# Mutating a minibinder against a Bacteroidota thioesterase

The target is a thioesterase from Bacteroidota.

Target sequence: MDFRKNILKPFRLKIFFLQRMPLGFFAGLRVDKFNTNEAVVSLPFNTITKNPFKSVYFGAQAMAAELSTGVLAMDAVIDSKKPISMLVFDMKAHFSKKAVSRIRFTCEQGDEIRRAIQKAIDTKEGVTVEVQSIGTDEDGDVVSEFNYTWTFKLKSK

Starting binder: DELRDFDRMIDEILDDMEEDPDADLEDVIELFILLYYRYLKFREKYKEEGDEEALREAERRFAPKFRRLFRIFLEVVRREARNQ

The two are predicted to dock like this:
């Protein structure tokens, strides 16, 4: 039961990426903060992550944002001790500033995710929750906002 | 290409592990198992292909990884002894 502890060790996160998500490894994703309600995932602005217009590729931003919500969802599913499927049902993105530094993606909705999972357990129905990850640059400015709709359902046999 | 990518990724993992004060014996053992398993898979592949140069290159790239992990193992053991 060491998921949160392990994901915060940089070498453990890199092992996870090497085995399960190589794109995250090459994009240089980091988990900068992680507890039951909040996760911060960041990525660098460099040759690997830049787009032809010299800013952070929106696909790399989306991946980091999704991971910030995804680690909260995975943590919640693990803690539930139930066989719960989890899927991203929908995503929306808004871009408000050119991303030209390390970008930090913060999701603070772990508690809402946990409530959705408990509802899925209690009702045995699929439950959705929309969560937001906000990307901020090193100046503290918002550069992008990602909304992910997660769906959770207790697995049947 | 696959060997070269793996080599680079392992170096970055080892760099991070060397600097992490919370790295423990379980972490070292699990990385050793991963390294050894992947080494055997690369050897198996290159033997099937009959690629003697790739076999030698795999040995040359992996040997320093195992030596480096052993040094980390010793540091972890020393650290845990100090905490007793």
């Amino acid at each position: 039961m060491d998921f949160r502890k392990n994901i915060l060790k940089p070498f453990r996160l890199k092992i996870f990426f090497l085995q399960r998500m190589p794109l995250g490894f090459f994009a240089g994703l980091r988990v900068d903060k992680f507890n039951t309600n909040e996760a911060v995932v960041s990525l660098p602005f460099n040759t690997i992550t830049k787009n032809p217009f010299k800013s952070v590729y929106f696909g790399a931003q989306a991946m980091a944002a999704e991971l910030s919500t995804g680690v909260l969802a995975m943590d919640a599913v693990i803690d539930s001790k139930k066989p719960i499927s989890m899927l991203v049902f929908d995503m929306k993105a808004h871009f408000s500033k050119k991303a030209v530094s390390r970008i930090r993606f913060t999701c603070e909705q772990g508690d809402e995710i946990r409530r959705a999972i408990q509802k899925a357990i209690d009702t045995k129905e699929g439950v959705t929750v929309e969560v937001q990850s906000i990307g901020t640059d090193e100046d503290g400015d918002v550069v992008s906002e990602f909304n992910y709709t997660w769906t959770f359902k207790l697995k049947s046999k | 290409d696959e060997l070269r990518d793996f080599d680079r990724m392992i170096d970055e993992i080892l760099d991070d592990m060397e600097e992490d004060p919370d790295a423990d014996l379980e972490d070292v053992i699990e990385l050793f198992i991963l390294l050894y398993y992947r080494y055997l898979k690369f050897r198996e592949k290159y033997k099937e292909e009959g690629d003697e140069e790739a076999l030698r290159e795999a040995e040359r790239r992996f040997a320093p990884k195992f030596r480096r992990l052993f040094r980390i193992f010793l540091e972890v053991v020393r650290r845990e002894a100090r905490n007793q």

All structures and binding effects described here are computed predictions, not measurements.

## Arg8 to Val, Met9 to Leu

What happens when the binder's first helix takes Val8 and Leu9? Predicted affinity falls sharply, and the candidate cannot be placed reliably. In the starting design, Arg8 touches target Phe26, while Met9 lies against target Leu18, Phe25 and Phe26. Branched side chains may fit this hydrophobic patch less well. The starting design remains the current lead.

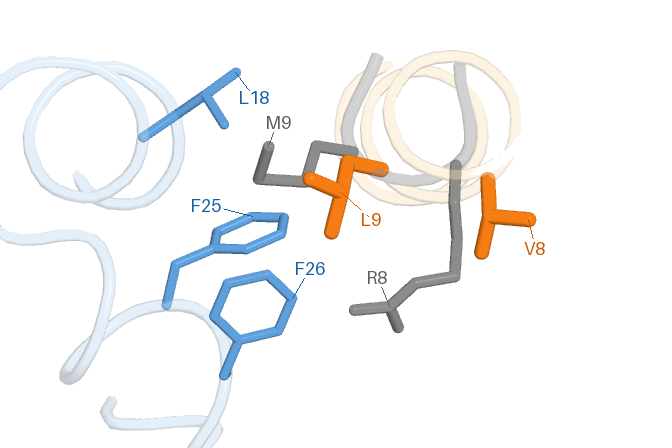
Met9 to Leu and Arg8 to Val near target Leu18, Phe25 and Phe26, with old side chains gray, new ones orange and target residues blue. Only one of the repeated predictions is pictured each time, with dashes for its possible hydrogen bonds; only those that persist from model to model count as bonds in the text.

## Glu30 to Pro, Arg38 to Glu

How does the second helix respond to Pro30 and Glu38? The pair is predicted to impair binding severely, leaving no dependable model of the complex. Proline cannot replace Glu30's salt bridge to target Arg12 and may distort the helix. Arg38 only grazes target Leu18, though its charge reversal could also matter.

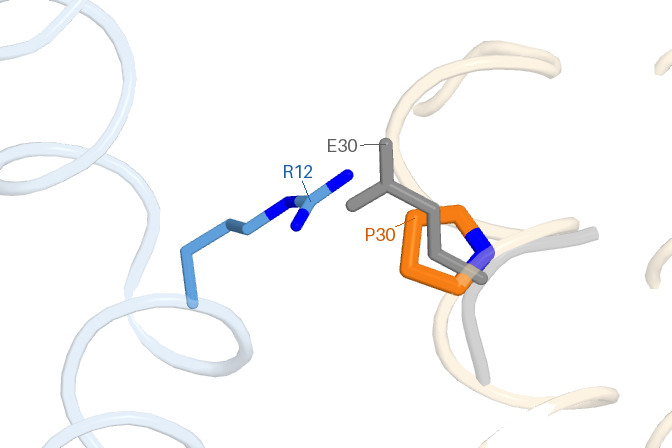
Glu30 to Pro near target Arg12, overlaid on the earlier design's pose.

## Arg8 to Phe, Met17 to Tyr

Does the first helix benefit from aromatic rings at positions 8 and 17? Predicted affinity is far lower, and the binding mode becomes uncertain. The original residues contact target Phe26 and Phe11, respectively. Either ring might crowd its partner, and this candidate cannot separate their effects.

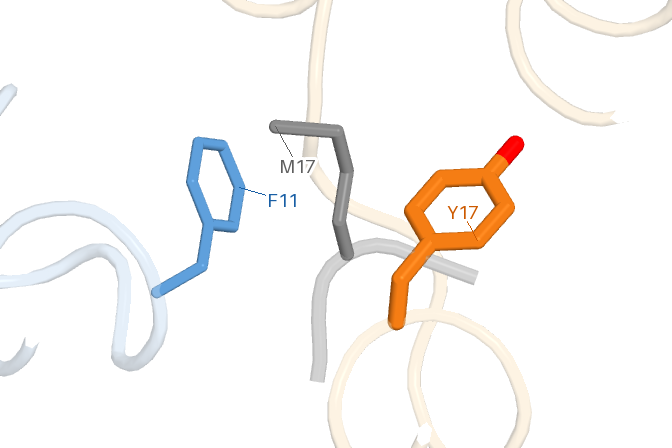
Met17 to Tyr near target Phe11, overlaid on the earlier design's pose.

## Arg8 to Phe, Glu12 to Asp

What if Phe8 is paired with Asp12 instead? Predicted affinity rises, and this candidate becomes the current lead. Phe8 meets target Phe26 as arginine did, now with an aromatic ring. Asp12 keeps glutamate's contact with target Phe25 and adds packing and a salt bridge with target Lys14, although binder Asp16 loses touch with target Pro10.

Either mutation could supply the gain. Since Phe8 is tolerated here, Tyr17 looks the likelier problem in the previous candidate.

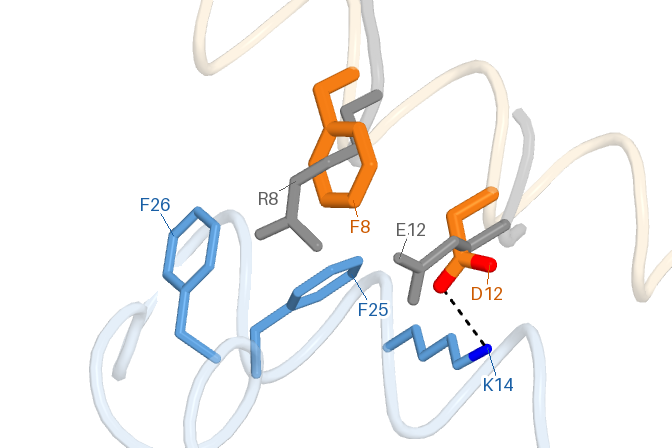
Glu12 to Asp and Arg8 to Phe with target Lys14, Phe25 and Phe26.

## Met9 to Phe, Asp22 to Ser

What comes of Phe9 in the first helix and Ser22 in the following loop? The combination is predicted to be deleterious and is set aside. Phe9 keeps methionine's partners, and the backbone hydrogen bond from position 22 to target Lys9 survives. However, binder Phe8, Ile10 and Ile13 lose contact with target Phe26, Leu18 and Phe25, respectively. The rigid ring may push its neighbors away.

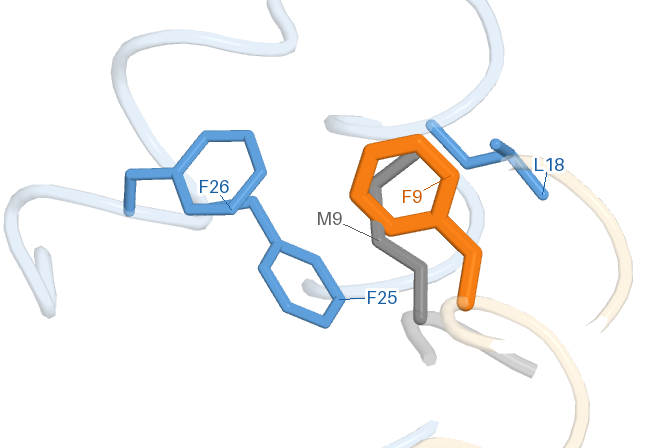
Met9 to Phe with target Leu18, Phe25 and Phe26.

## Phe6 to Leu, Ile13 to Val, Glu26 to Phe

Can the binder take smaller residues at 6 and 13 alongside Phe26? Predicted affinity drops steeply, with no trustworthy placement on the target. In the current lead, Phe6 rests on target Leu18 and Ile13 on target Lys14, Ile15 and Phe25, so trimming both may leave gaps. Binder Glu26 only brushes target Met1 and Arg12.

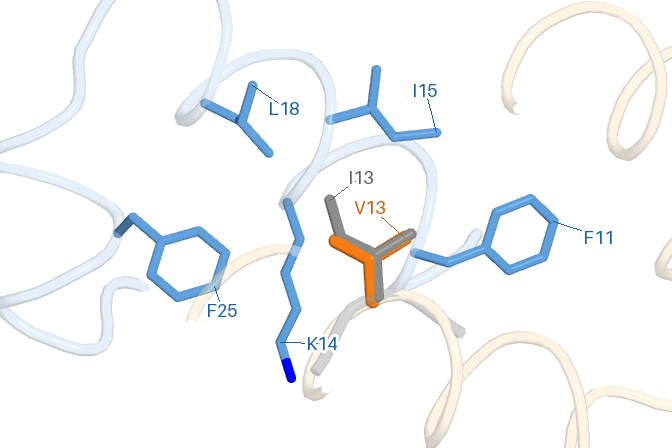
Ile13 to Val with target Phe11, Lys14, Ile15, Leu18 and Phe25.

## Met17 to Leu, Glu26 to Trp

How do Leu17 and Trp26 fare together? They are predicted to impair binding greatly. Leu17 still touches target Phe11, and Trp26, like glutamate, hardly reaches target Arg12. The losses lie in the binder's loop: Asp22's backbone hydrogen bond and Asp24's salt bridge to target Lys9 disappear, along with Ala23's contact with target Phe11.

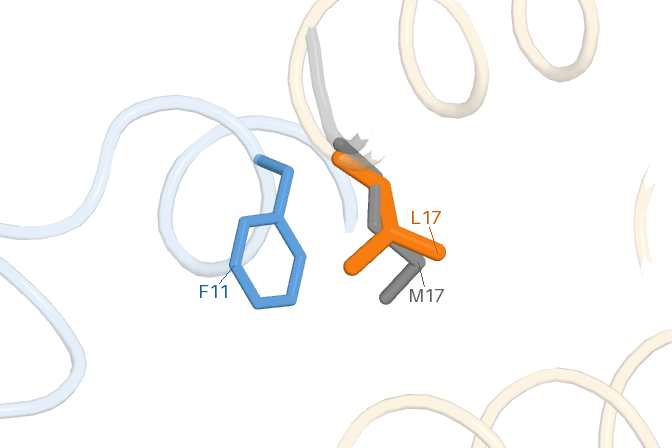
Met17 to Leu beside target Phe11.

## Met17 to Leu, Glu30 to Asp

And if Leu17 comes with Asp30? Predicted affinity is lower than the current lead's. Asp30 preserves the salt bridge to target Arg12 and adds packing against it, but the same loop contacts with target Lys9 and Phe11 vanish. Leu17 is common to both candidates, suggesting that its branched shape shifts the loop.

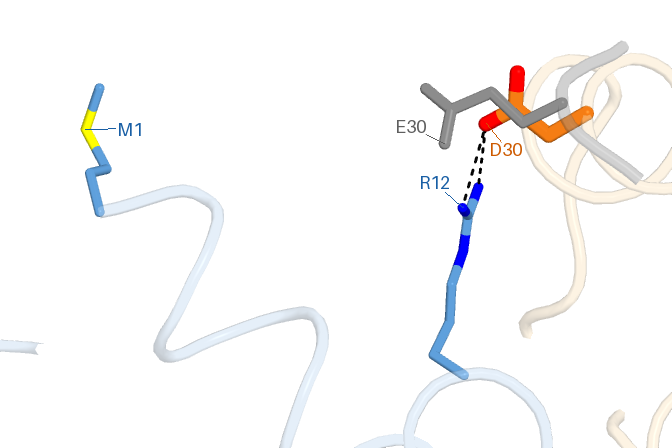
Glu30 to Asp near target Met1 and Arg12.

## Met9 to Ala, Asp20 to Glu, Asp24 to Glu

What follows from shortening residue 9 while lengthening two loop acids? Predicted affinity falls a long way. Glu20 still touches target Phe11 and Glu24 still pairs with target Lys9, but Ala9 no longer reaches target Phe26. Binder Asp5 picks up that ring as Phe8 loses it, while Ile10 leaves target Leu18 and Asp22 loses its hydrogen bond. Methionine's flexible reach may matter, although the loop mutations could contribute.

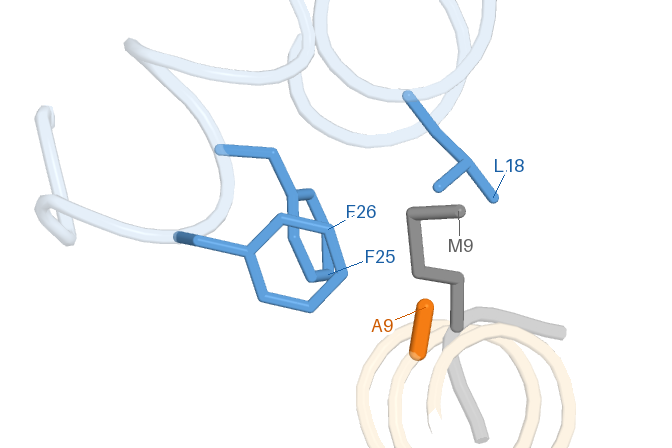
Met9 to Ala with target Leu18, Phe25 and Phe26.

## Met17 to Gln, Asp20 to Asn, Leu34 to Ile

Are Gln17, Asn20 and Ile34 as conservative as they look? Together they are predicted to be strongly deleterious, and no reliable complex emerges. Met17 and Asp20 both lie against target Phe11, and Leu34 against target Gln19. A polar glutamine may suit the ring poorly, but the lost charge or altered branching could also be responsible.

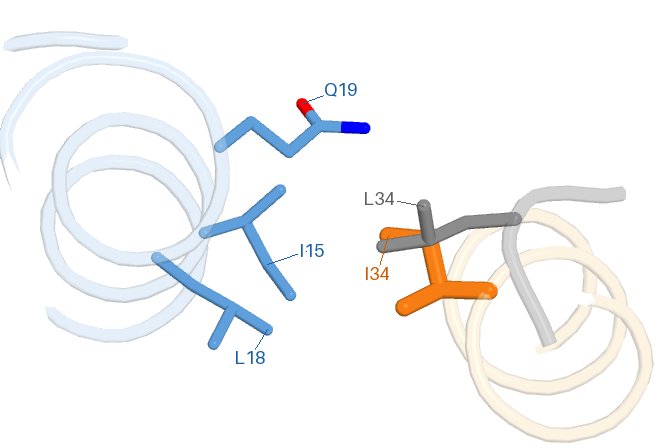
Leu34 to Ile near target Ile15, Leu18 and Gln19.

## Asp12 to Pro, Asp16 to Glu, Glu26 to Leu

What do Pro12, Glu16 and Leu26 do to the binder? Predicted affinity is much lower, and the pose is unresolved. Asp12 and Asp16 both form salt bridges with target Lys14 in the current lead. Proline removes one acid and probably disturbs the helix, while glutamate changes the other's reach. Position 26 has little direct contact to lose.

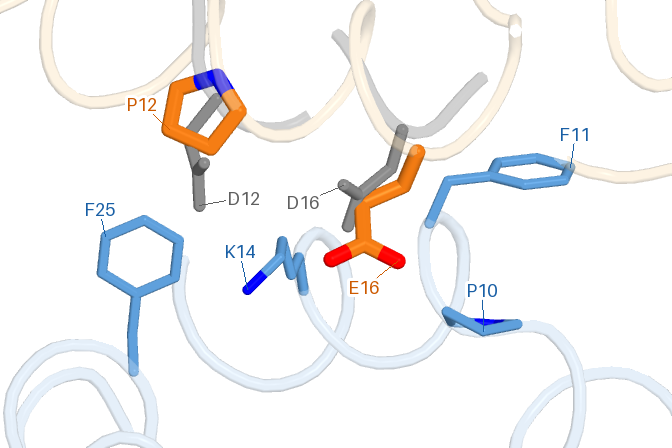
Asp16 to Glu and Asp12 to Pro with target Pro10, Phe11, Lys14 and Phe25.

## Phe6 to Leu, Leu34 to Val

What is the effect of a smaller hydrophobic residue in each of the first two helices? Predicted affinity falls. Val34 retains contact with target Gln19, but Leu6 scarcely reaches target Leu18, which binder Ile10 also leaves. Binder Asp5 and Phe8 gain contacts with target Phe26 and Phe25, respectively, and Glu26 gains a backbone hydrogen bond with target Arg12. These apparently cannot offset the thinner packing on target Leu18.

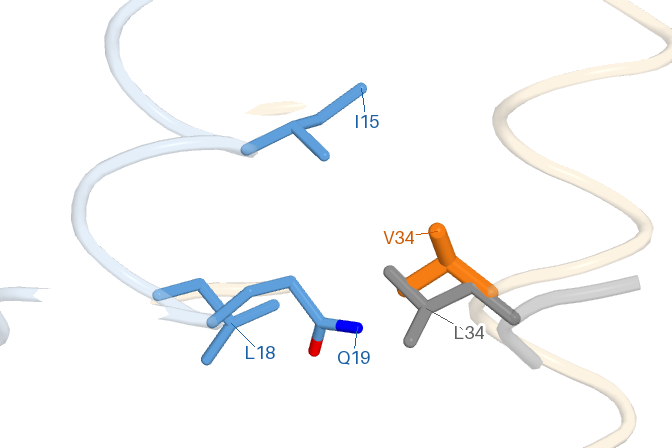
Leu34 to Val near target Ile15, Leu18 and Gln19.

## Asp5 to Met, Glu30 to Asp, Tyr37 to Gln

Where do Met5, Asp30 and Gln37 leave the design? They are predicted to improve binding, and all three pass into the current lead. Met5 settles against target Phe26, a natural hydrophobic partner, where aspartate had no steady contact. Asp30 again adds packing to the salt bridge with target Arg12, this time with the loop contacts intact. Neither residue at 37 touches the target consistently. Met5 and Asp30 are plausible contributors, but neither is tested alone.

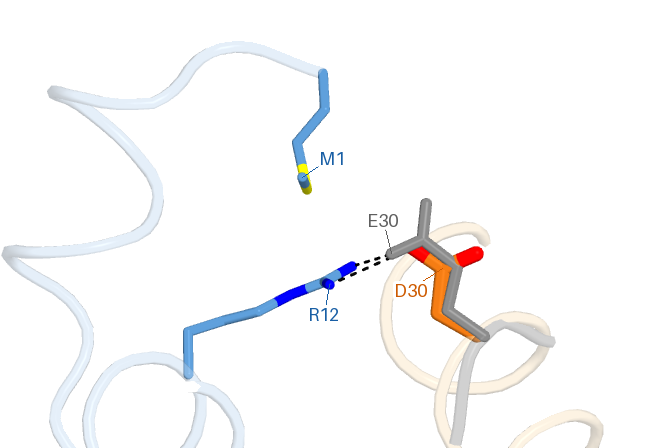
Glu30 to Asp near target Met1 and Arg12.

## Leu3 to Val, Met17 to Ala, Arg61 to Leu

How does the binder respond to Val3, Ala17 and, in the third helix, Leu61? Predicted affinity is lower, so the current lead stands. Positions 3 and 61 make no steady target contact before or after, and Ala17 still touches target Phe11. Binder Leu31 and Leu34 gain target Ile15, while Ile10 loses target Leu18. Alanine may cover the ring less fully, but the contacts offer no clear explanation.

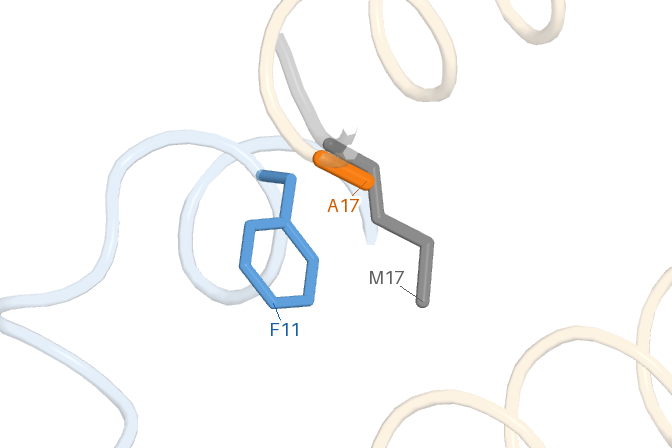
Met17 to Ala beside target Phe11.

## Met5 to Val, Asp12 to Ile, Asp27 to Phe

Can Val5 and hydrophobic replacements for two aspartates serve? They are predicted to impair binding heavily, with no convincing pose. Asp12 pairs with target Lys14, while Asp27 bridges target Lys9 and Arg12 and touches target Phe11. Uncharged side chains cannot make those salt bridges, and valine may fall short of Met5's partner, target Phe26.

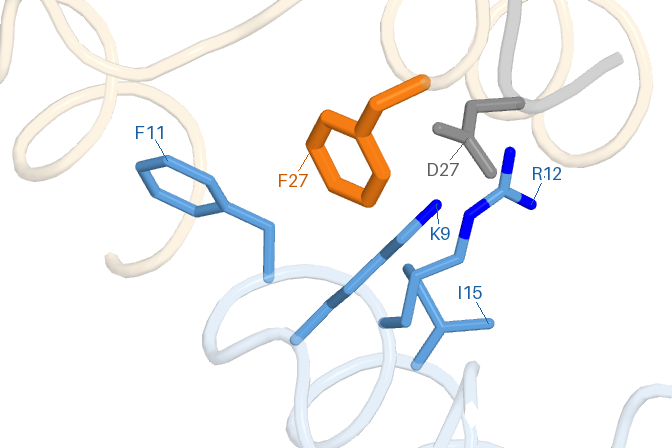
Asp27 to Phe with target Lys9, Phe11, Arg12 and Ile15.

## Phe8 to Tyr, Asp22 to Met, Asp24 to Ala

What about Tyr8 together with Met22 and Ala24 in the loop? Predicted affinity plunges, and the binder's placement is uncertain. Ala24 cannot form a salt bridge with target Lys9, and Met22 may reshape the backbone that hydrogen-bonds to it. Tyr8 also adds a hydroxyl to the ring that meets target Phe26, with unknown effect.

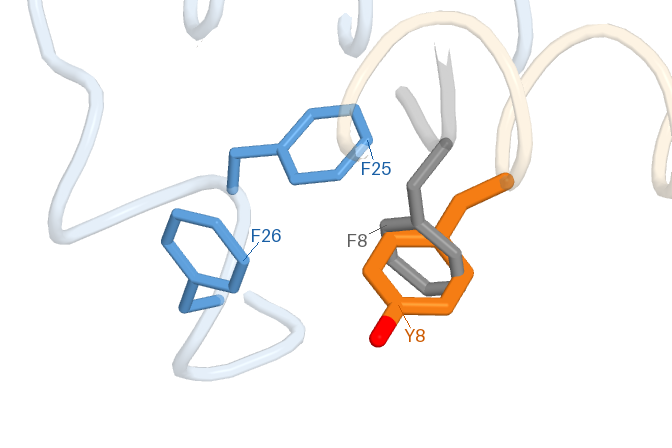
Phe8 to Tyr near target Phe25 and Phe26.

## Met5 to Trp, Asp12 to Ala, Asp16 to Trp

Does the first helix accommodate Trp5, Ala12 and Trp16? The set is predicted to be highly deleterious, yielding no credible complex. Both acids that pair with target Lys14 are gone, and the tryptophans may crowd target Phe26 and Phe11.

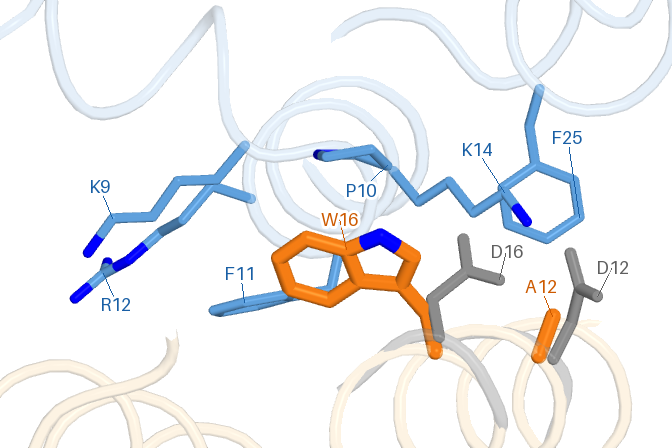
Asp16 to Trp and Asp12 to Ala near target Phe11, Lys14 and Phe25, overlaid on the earlier design's pose.

## The resulting design

The best design carries Asp5 to Met, Arg8 to Phe, Glu12 to Asp, Glu30 to Asp and Tyr37 to Gln. Its predicted affinity is far higher than the starting design's, and its interface is modelled with confidence.

Final binder: DELRMFDFMIDDILDDMEEDPDADLEDVIDLFILLYQRYLKFREKYKEEGDEEALREAERRFAPKFRRLFRIFLEVVRREARNQ

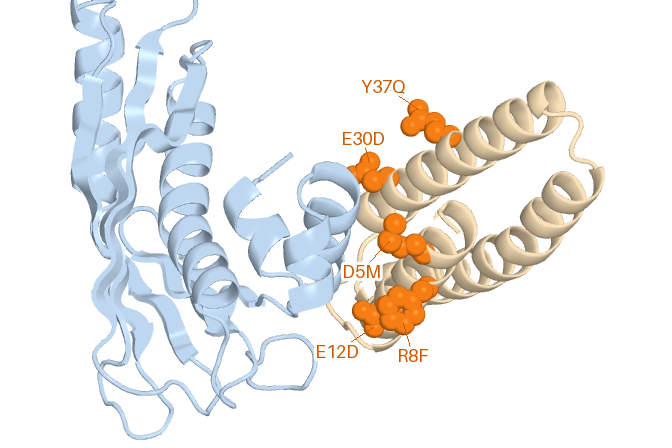
The final complex, with the target pale blue, the binder pale orange and side chains that differ from the start as orange spheres.

## What this target wants

The predictions favor hydrophobic coverage of target Leu18, Phe25 and Phe26 by binder Met5, Phe6, Phe8, Met9, Ile10 and Ile13. Binder Met17 covers target Phe11, helped by Asp20 and Ala23, and Leu34 rests on target Gln19.

They also favor acids facing the target's positive charges: binder Asp12 and Asp16 for target Lys14, Asp24 and Asp27 for target Lys9, and Asp27 and Asp30 for target Arg12. The binder's loop should keep residue 22's backbone within hydrogen-bonding reach of target Lys9.

Since mutations always come in groups, the cautions are inferences. The predictions argue against replacing Met9 or Met17, shrinking Phe6 or Ile13, removing the salt-bridging acids, or putting proline in the interface helices.